Our target is chorismate mutase.

Target sequence: MTDILAPEDCTTMIEVRAGVDALDEQIVTLLGRRMRYMDAAARIKTTRGAVRDEARKAQVIDNAAAVAARVGVPPALVRALYEQLVEGSIAYEFDKFDAR

Starting binder: GSSGSGSGEFDEEAWKEFLKLADEVIDRKKATPEEVEKAMELADKAMESALAAAGHDDDSFVEDVIDQAVTNAFFVVILQYS

Modelled complex:
């Protein structure tokens, strides 16, 4: 239960779930790191208008979809995830900018 | 020069190492736990140093580093138990 198995080595749903939970924990930790850097970036920006940049949003999503294609993850899934991530980050950043 | 730079300057060496490691992992479609730990350390060094090196209104470079680092690290994490 303390060891995480590669997907091909799993033979029970307990093992599968342990692997997925470990990955989810690391992903959320990375998102937390991202939020701390978003806090710092919000301090650097000098105008409220700089928080939202539609061209940059499209670039970030396109880049993520391209990596998804390289590793065999459906690009449409990653586009949907990143849409939520980027829009949520913009909203968060507006809150941080307005509170300074 | 004397000692290497760290705080206050962009850590270009860490950034280049990160991108190389991430690209190798993504190409191979598999990462070891050690590679994930190293990738996250290098990403953090690159992002912290980008912020430390940024002046006012240097947000474009900082955002590019953060976006690339987070995206590549995300896929490195996903590939850890492939």
């Amino acid at each position: 239960m303390t060891d995480i198995l590669a997907p091909e080595d799993c033979t029970t749903m307990i093992e599968v779930r342990a692997g997925v939970d470990a990955l989810d924990e690391q992903i959320v930790t990375l998102l937390g790191r991202r939020m701390r850097y978003m806090d710092a970036a919000a301090r650097i920006k000098t105008t409220r208008g700089a928080v939202r940049d539609e061209a940059r949003k499209a670039q970030v999503i396109d880049n993520a979809a391209a990596v998804a294609a390289r590793v065999g993850v459906p690009p449409a899934l990653v586009r949907a995830l990143y849409e939520q991530l980027v829009e949520g980050s913009i909203a968060y950043e507006f809150d941080k900018f307005d509170a300074r | 020069g004397s000692s290497g730079s760290g705080s206050g300057e962009f850590d270009e060496e860490a950034w280049k190492e990160f991108l190389k490691l991430a690209d190798e992992v993504i190409d191979r479609k598999k990462a070891t736990p050690e590679e994930v730990e190293k990738a996250m350390e290098l990403a953090d060094k690159a992002m912290e140093s980008a912020l430390a090196a940024a002046g006012h209104d240097d947000d474009s470079f900082v955002e590019d580093v953060i976006d690339q680092a987070v995206t590549n690290a995300f896929f490195v994490v996903i590939l850890q138990y492939s």

Every structure and every change in binding here is a computed prediction, not a measurement.

We begin with F74I, in the binder's third helix, where Phe74 rests against the target's Ile27. The predicted effect on binding is negative, so the starting design remains our reference, the best design so far. Ile74 touches the target's Leu30 instead, which suggests that the shorter, branched side chain cannot reach the spot the ring fills.

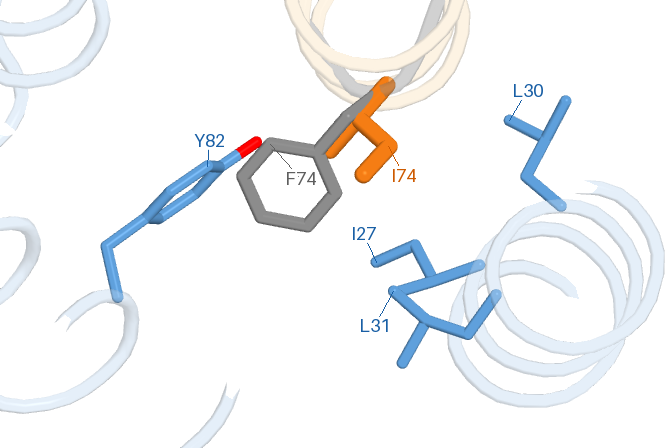
F74I, with the old side chain in gray, the new one in orange, and target residues Ile27, Leu30, Leu31 and Tyr82 in blue. Only one of the repeated predictions is pictured each time, with dashes for its possible hydrogen bonds; the description keeps to bonds found in a majority of the models.

A turn along that helix, V77I replaces a valine that contacts the target's Gln26. Swapping it in is predicted to give a far stronger binder, and this mutant becomes the reference. Ile77 keeps Gln26 and reaches the target's Leu30, as the binder's Val70 now does too. The extra carbon probably fills a gap in a hydrophobic patch.

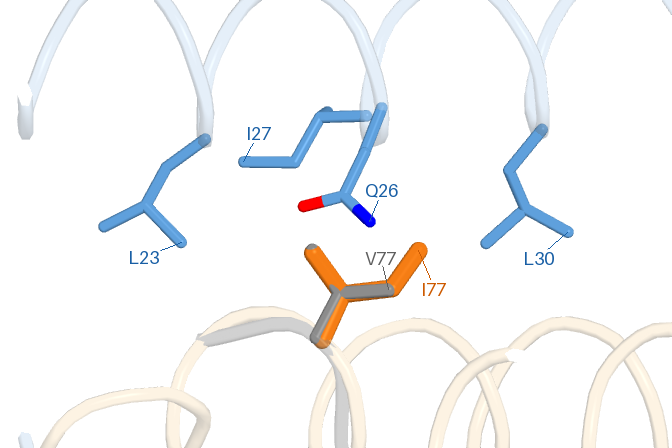
V77I beside target residues Leu23, Gln26, Ile27 and Leu30.

S82H changes the binder's terminal serine, which has no lasting contact with the target. Modelled target engagement is reduced, so we keep serine. His82 finds no steady partner either. The binder's Glu63 loses its packing against the target's Lys45, but the contacts offer no clear explanation.

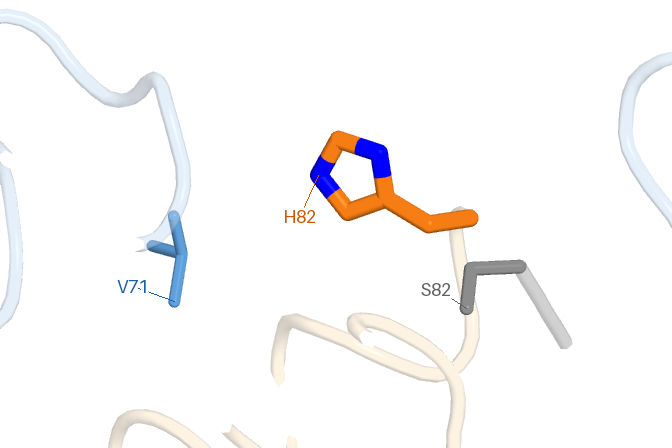
S82H, shown with the target's Val71.

In the second helix, L51V shortens a leucine lying against the target's Tyr37 and Ala40. Think of it as neutral for predicted binding; the reference keeps leucine. Val51 touches the same residues, so a smaller hydrophobic group seems sufficient.

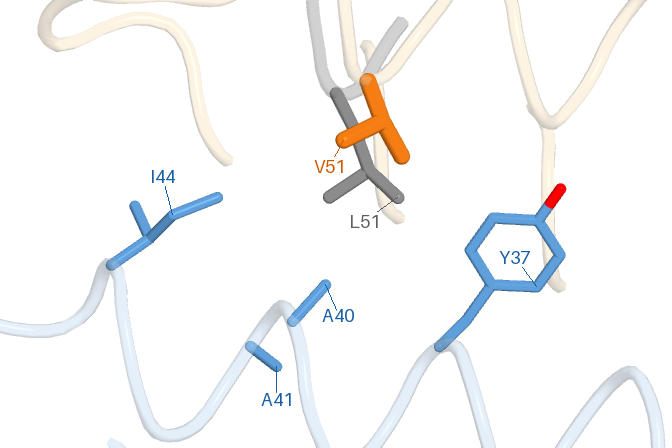
L51V near target residues Tyr37, Ala40, Ala41 and Ile44.

Now take I26F, in the first helix, where the reference's isoleucine touches the target's Val67 and Val71. The mutation strengthens the computed association, and we carry it forward alongside V77I. Phe26 holds those contacts and also lies against the target's Arg70, while the binder's Asp23 gains a backbone hydrogen bond with that arginine. The broad ring plausibly covers the valines and the arginine's hydrocarbon stem better.

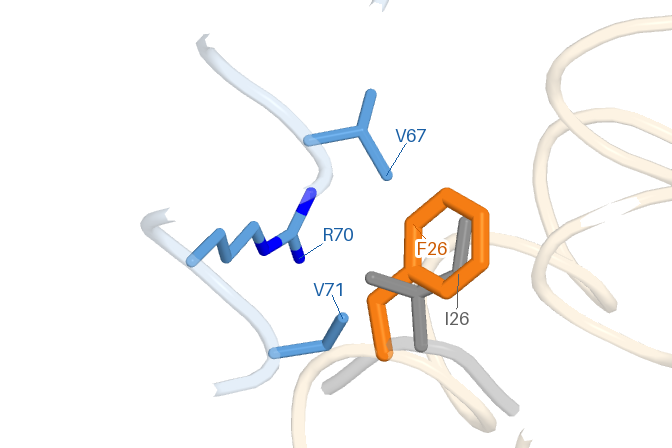
I26F with target residues Val67, Arg70 and Val71.

L79M alters a third-helix leucine that also meets the target's Val71. Its effect on modelled binding is negative, and leucine stays. Met79 still touches Val71, so the contacts alone don't explain the loss; perhaps the more flexible methionine costs more to hold in place.

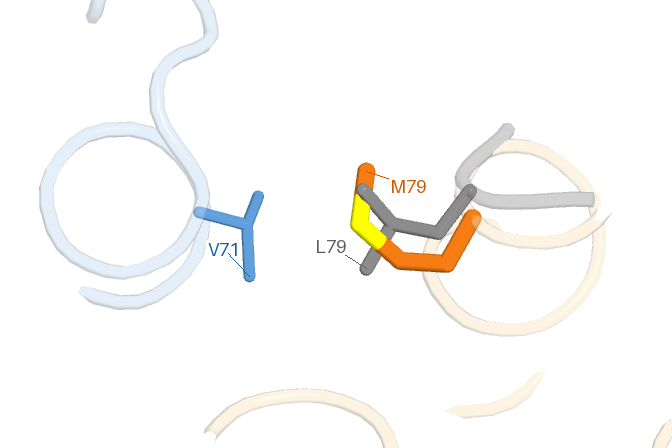
L79M next to the target's Val71.

With D67Y we reach a charged stretch of the third helix, where Asp67 forms salt bridges with the target's Arg34 and Arg56 and touches its Val60. Swapping in tyrosine is expected to leave a far weaker binder, so we keep aspartate. Tyr67 lies against all those residues, plus the target's Met38, but the salt bridges are gone. Added surface apparently cannot replace a negative charge between arginines.

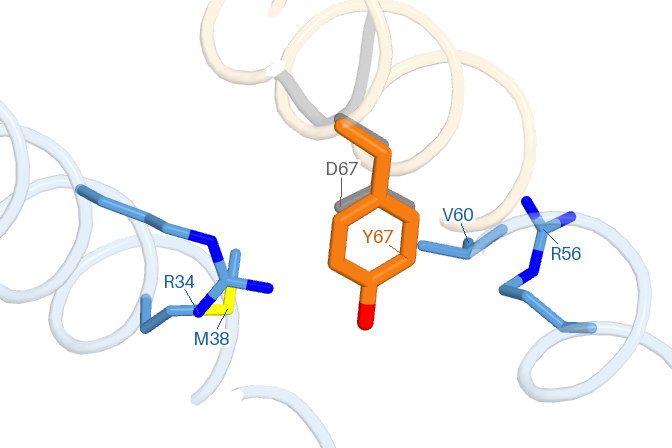
D67Y among target residues Arg34, Met38, Arg56 and Val60.

F74W returns us to the phenylalanine on the target's Ile27. Predicted engagement falls below the reference, and Phe74 stays. Trp74 retains Ile27 and adds the target's Leu31 and Tyr82, so touching more residues need not mean fitting better. Since isoleucine also loses here, the site seems matched to phenylalanine's size and shape.

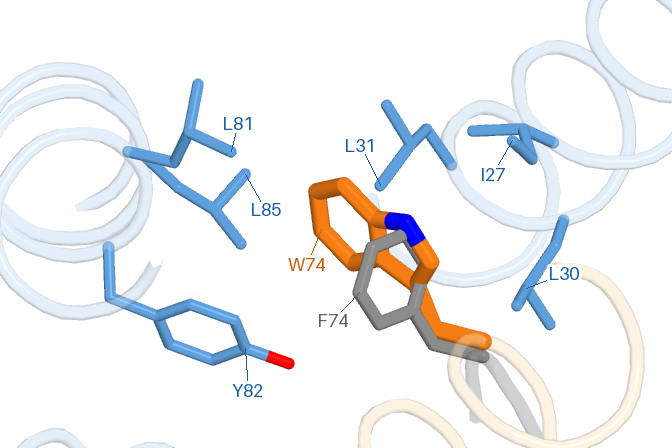
F74W with target residues including Ile27, Leu30, Leu31 and Tyr82.

Next door, F75Y adds a hydroxyl to a ring nestled among the target's Ala64, Val67, Ala68, Val71, Val73 and Val78. Think of this as a predicted downgrade, which we leave behind. Tyr75 keeps those neighbours and even hydrogen-bonds to the backbone of Ala64 and Ala68. Those bonds may not repay the cost of stripping water from a hydroxyl to bury it in so greasy a pocket.

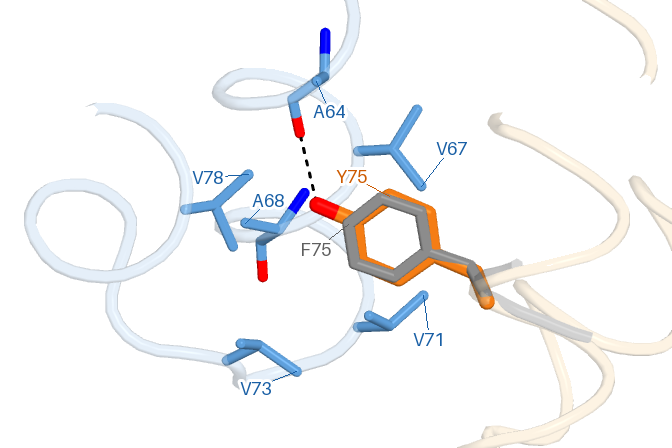
F75Y amid target residues Ala64, Val67, Ala68, Val71, Val73 and Val78.

A73L enlarges a third-helix alanine that touches the target's Leu30. Relative to the reference, the computed association is essentially unaltered, and we retain alanine. Leu73 still meets Leu30, while the binder's Met40 loses contact with the target's Leu30 and Arg33. The larger residue may simply trade one contact for another.

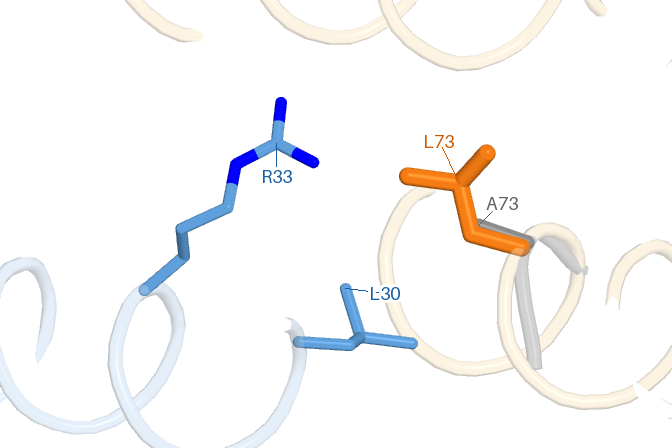
A73L beside the target's Leu30 and Arg33.

V70D puts a charge in the third helix where valine sits against the target's Leu30 and Arg34. The predicted effect is strongly negative, so valine stays. Asp70 makes a salt bridge with Arg34 but gives up Leu30. The likely lesson is that a nearby arginine does not make up for placing a carboxylate against a hydrophobic patch.

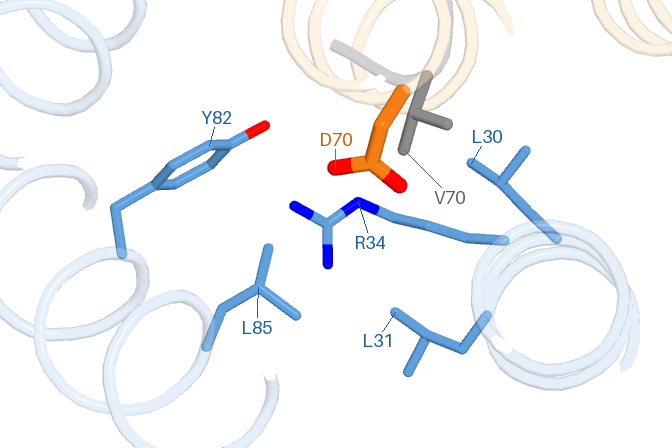
V70D with target residues Leu30, Leu31, Arg34, Tyr82 and Leu85.

Back in the second helix, M40S trims a methionine that lies across the target's Leu30 and Arg33. Swapping in serine leaves an about equally good binder in the prediction, and the reference is unchanged. Ser40 hydrogen-bonds to Arg33, which may offset the lost packing.

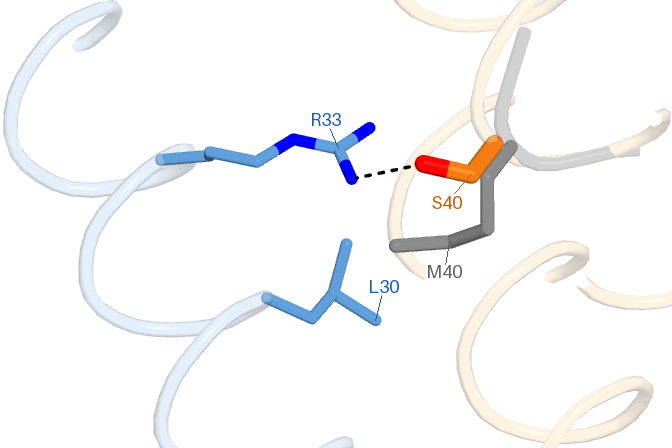
M40S near the target's Leu30 and Arg33.

D64E lengthens a third-helix aspartate that forms a salt bridge with the target's Arg56. Computed engagement is comparable to the reference, which keeps aspartate. Glu64 touches Arg56 without the salt bridge. That bridge may be dispensable because the binder's Glu63 and Asp67 also pair with this arginine.

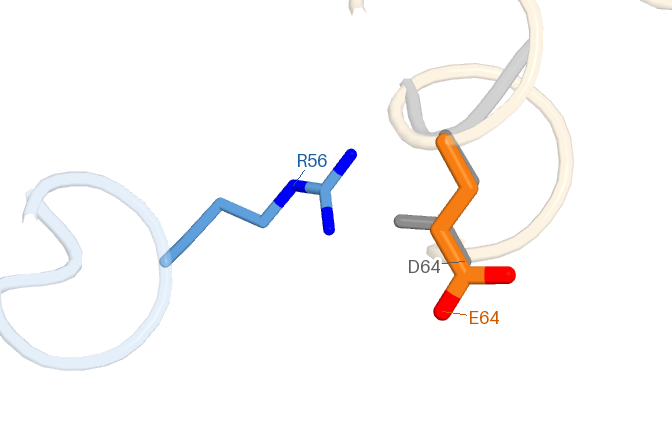
D64E alongside the target's Arg56.

V70L revisits the valine against the target's Leu30 and Arg34. Think of it as a neutral mutation for modelled binding, and one we don't carry forward. Leu70 keeps Arg34 and loses Leu30. Because aspartate loses Leu30 too, its large penalty probably comes from the charge rather than from that missing contact alone.

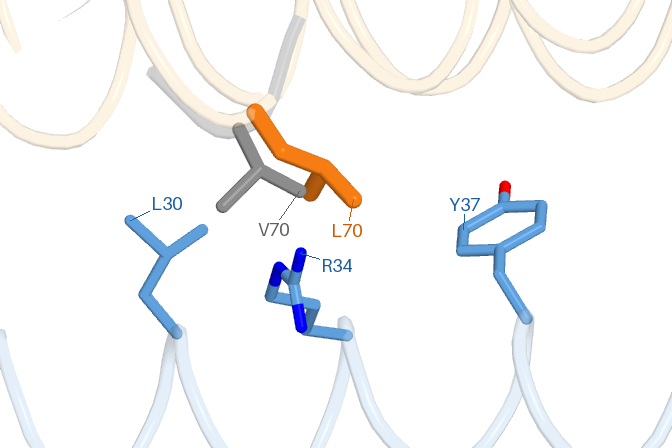
V70L with target residues Leu30, Arg34 and Tyr37.

L79Y puts a ring in place of the leucine on the target's Val71. Relative to the reference, it greatly weakens the predicted association, and we keep leucine. Tyr79 touches Val71 and hydrogen-bonds to its backbone. However, the binder's Asp27 loses its salt bridge to the target's Arg70, and the binder's Lys29 comes away from Val71. The bulky ring may be displacing this neighbouring part of the binder.

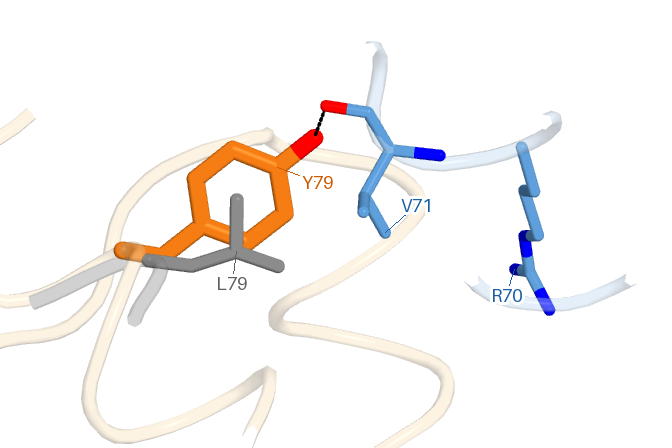
L79Y beside the target's Arg70 and Val71.

Q80L, in the binder's tail, replaces a glutamine that hydrogen-bonds to the target's Gln26. The computed effect on binding is negative, so glutamine stays. Leu80 settles against the target's Leu23 instead, a hydrophobic contact that seems worth less than the lost bond.

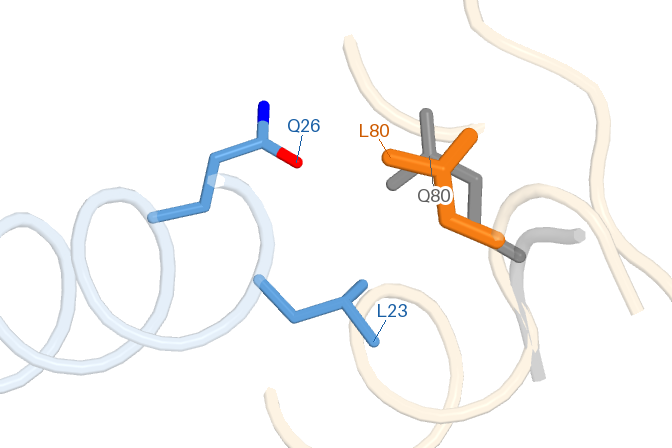
Q80L with the target's Leu23 and Gln26.

So the best design is I26F+V77I, predicted to bind far better than the start, with a confidently modelled interface.

Final sequence: GSSGSGSGEFDEEAWKEFLKLADEVFDRKKATPEEVEKAMELADKAMESALAAAGHDDDSFVEDVIDQAVTNAFFVIILQYS

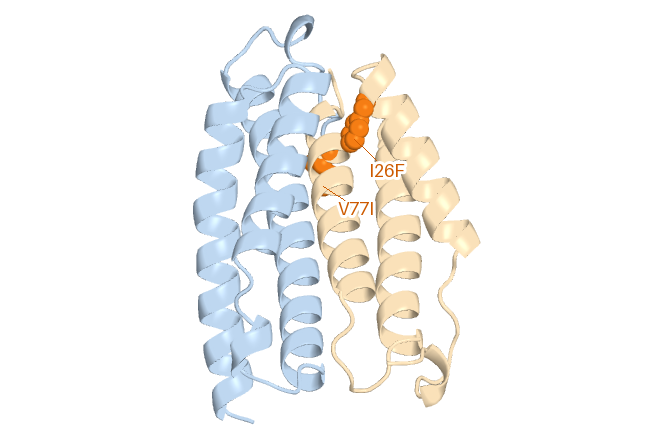
The whole final complex, with the target pale blue, the binder pale orange, and the side chains changed by I26F+V77I as orange spheres.

What does this target want? The predictions favor a closely fitted hydrophobic face on the binder's third helix: Ile77 against the target's Gln26, Ile27 and Leu30, Phe74 on its Ile27, Phe75 in its alanine- and valine-lined pocket, and Leu79 on its Val71. From the first helix, they favor an aromatic Phe26 over the target's Val67, Arg70 and Val71. Among polar binder residues, they favor Asp67 between the target's Arg34 and Arg56, and Gln80 bonded to its Gln26.

Binder positions 40, 51, 64 and 73 tolerate the replacements tried, and position 70 accepts valine or leucine. The predictions argue against aspartate at 70, resizing Phe74, adding a hydroxyl to Phe75, putting methionine or tyrosine at 79, and trading the polar bonds of Asp67 or Gln80 for more packing.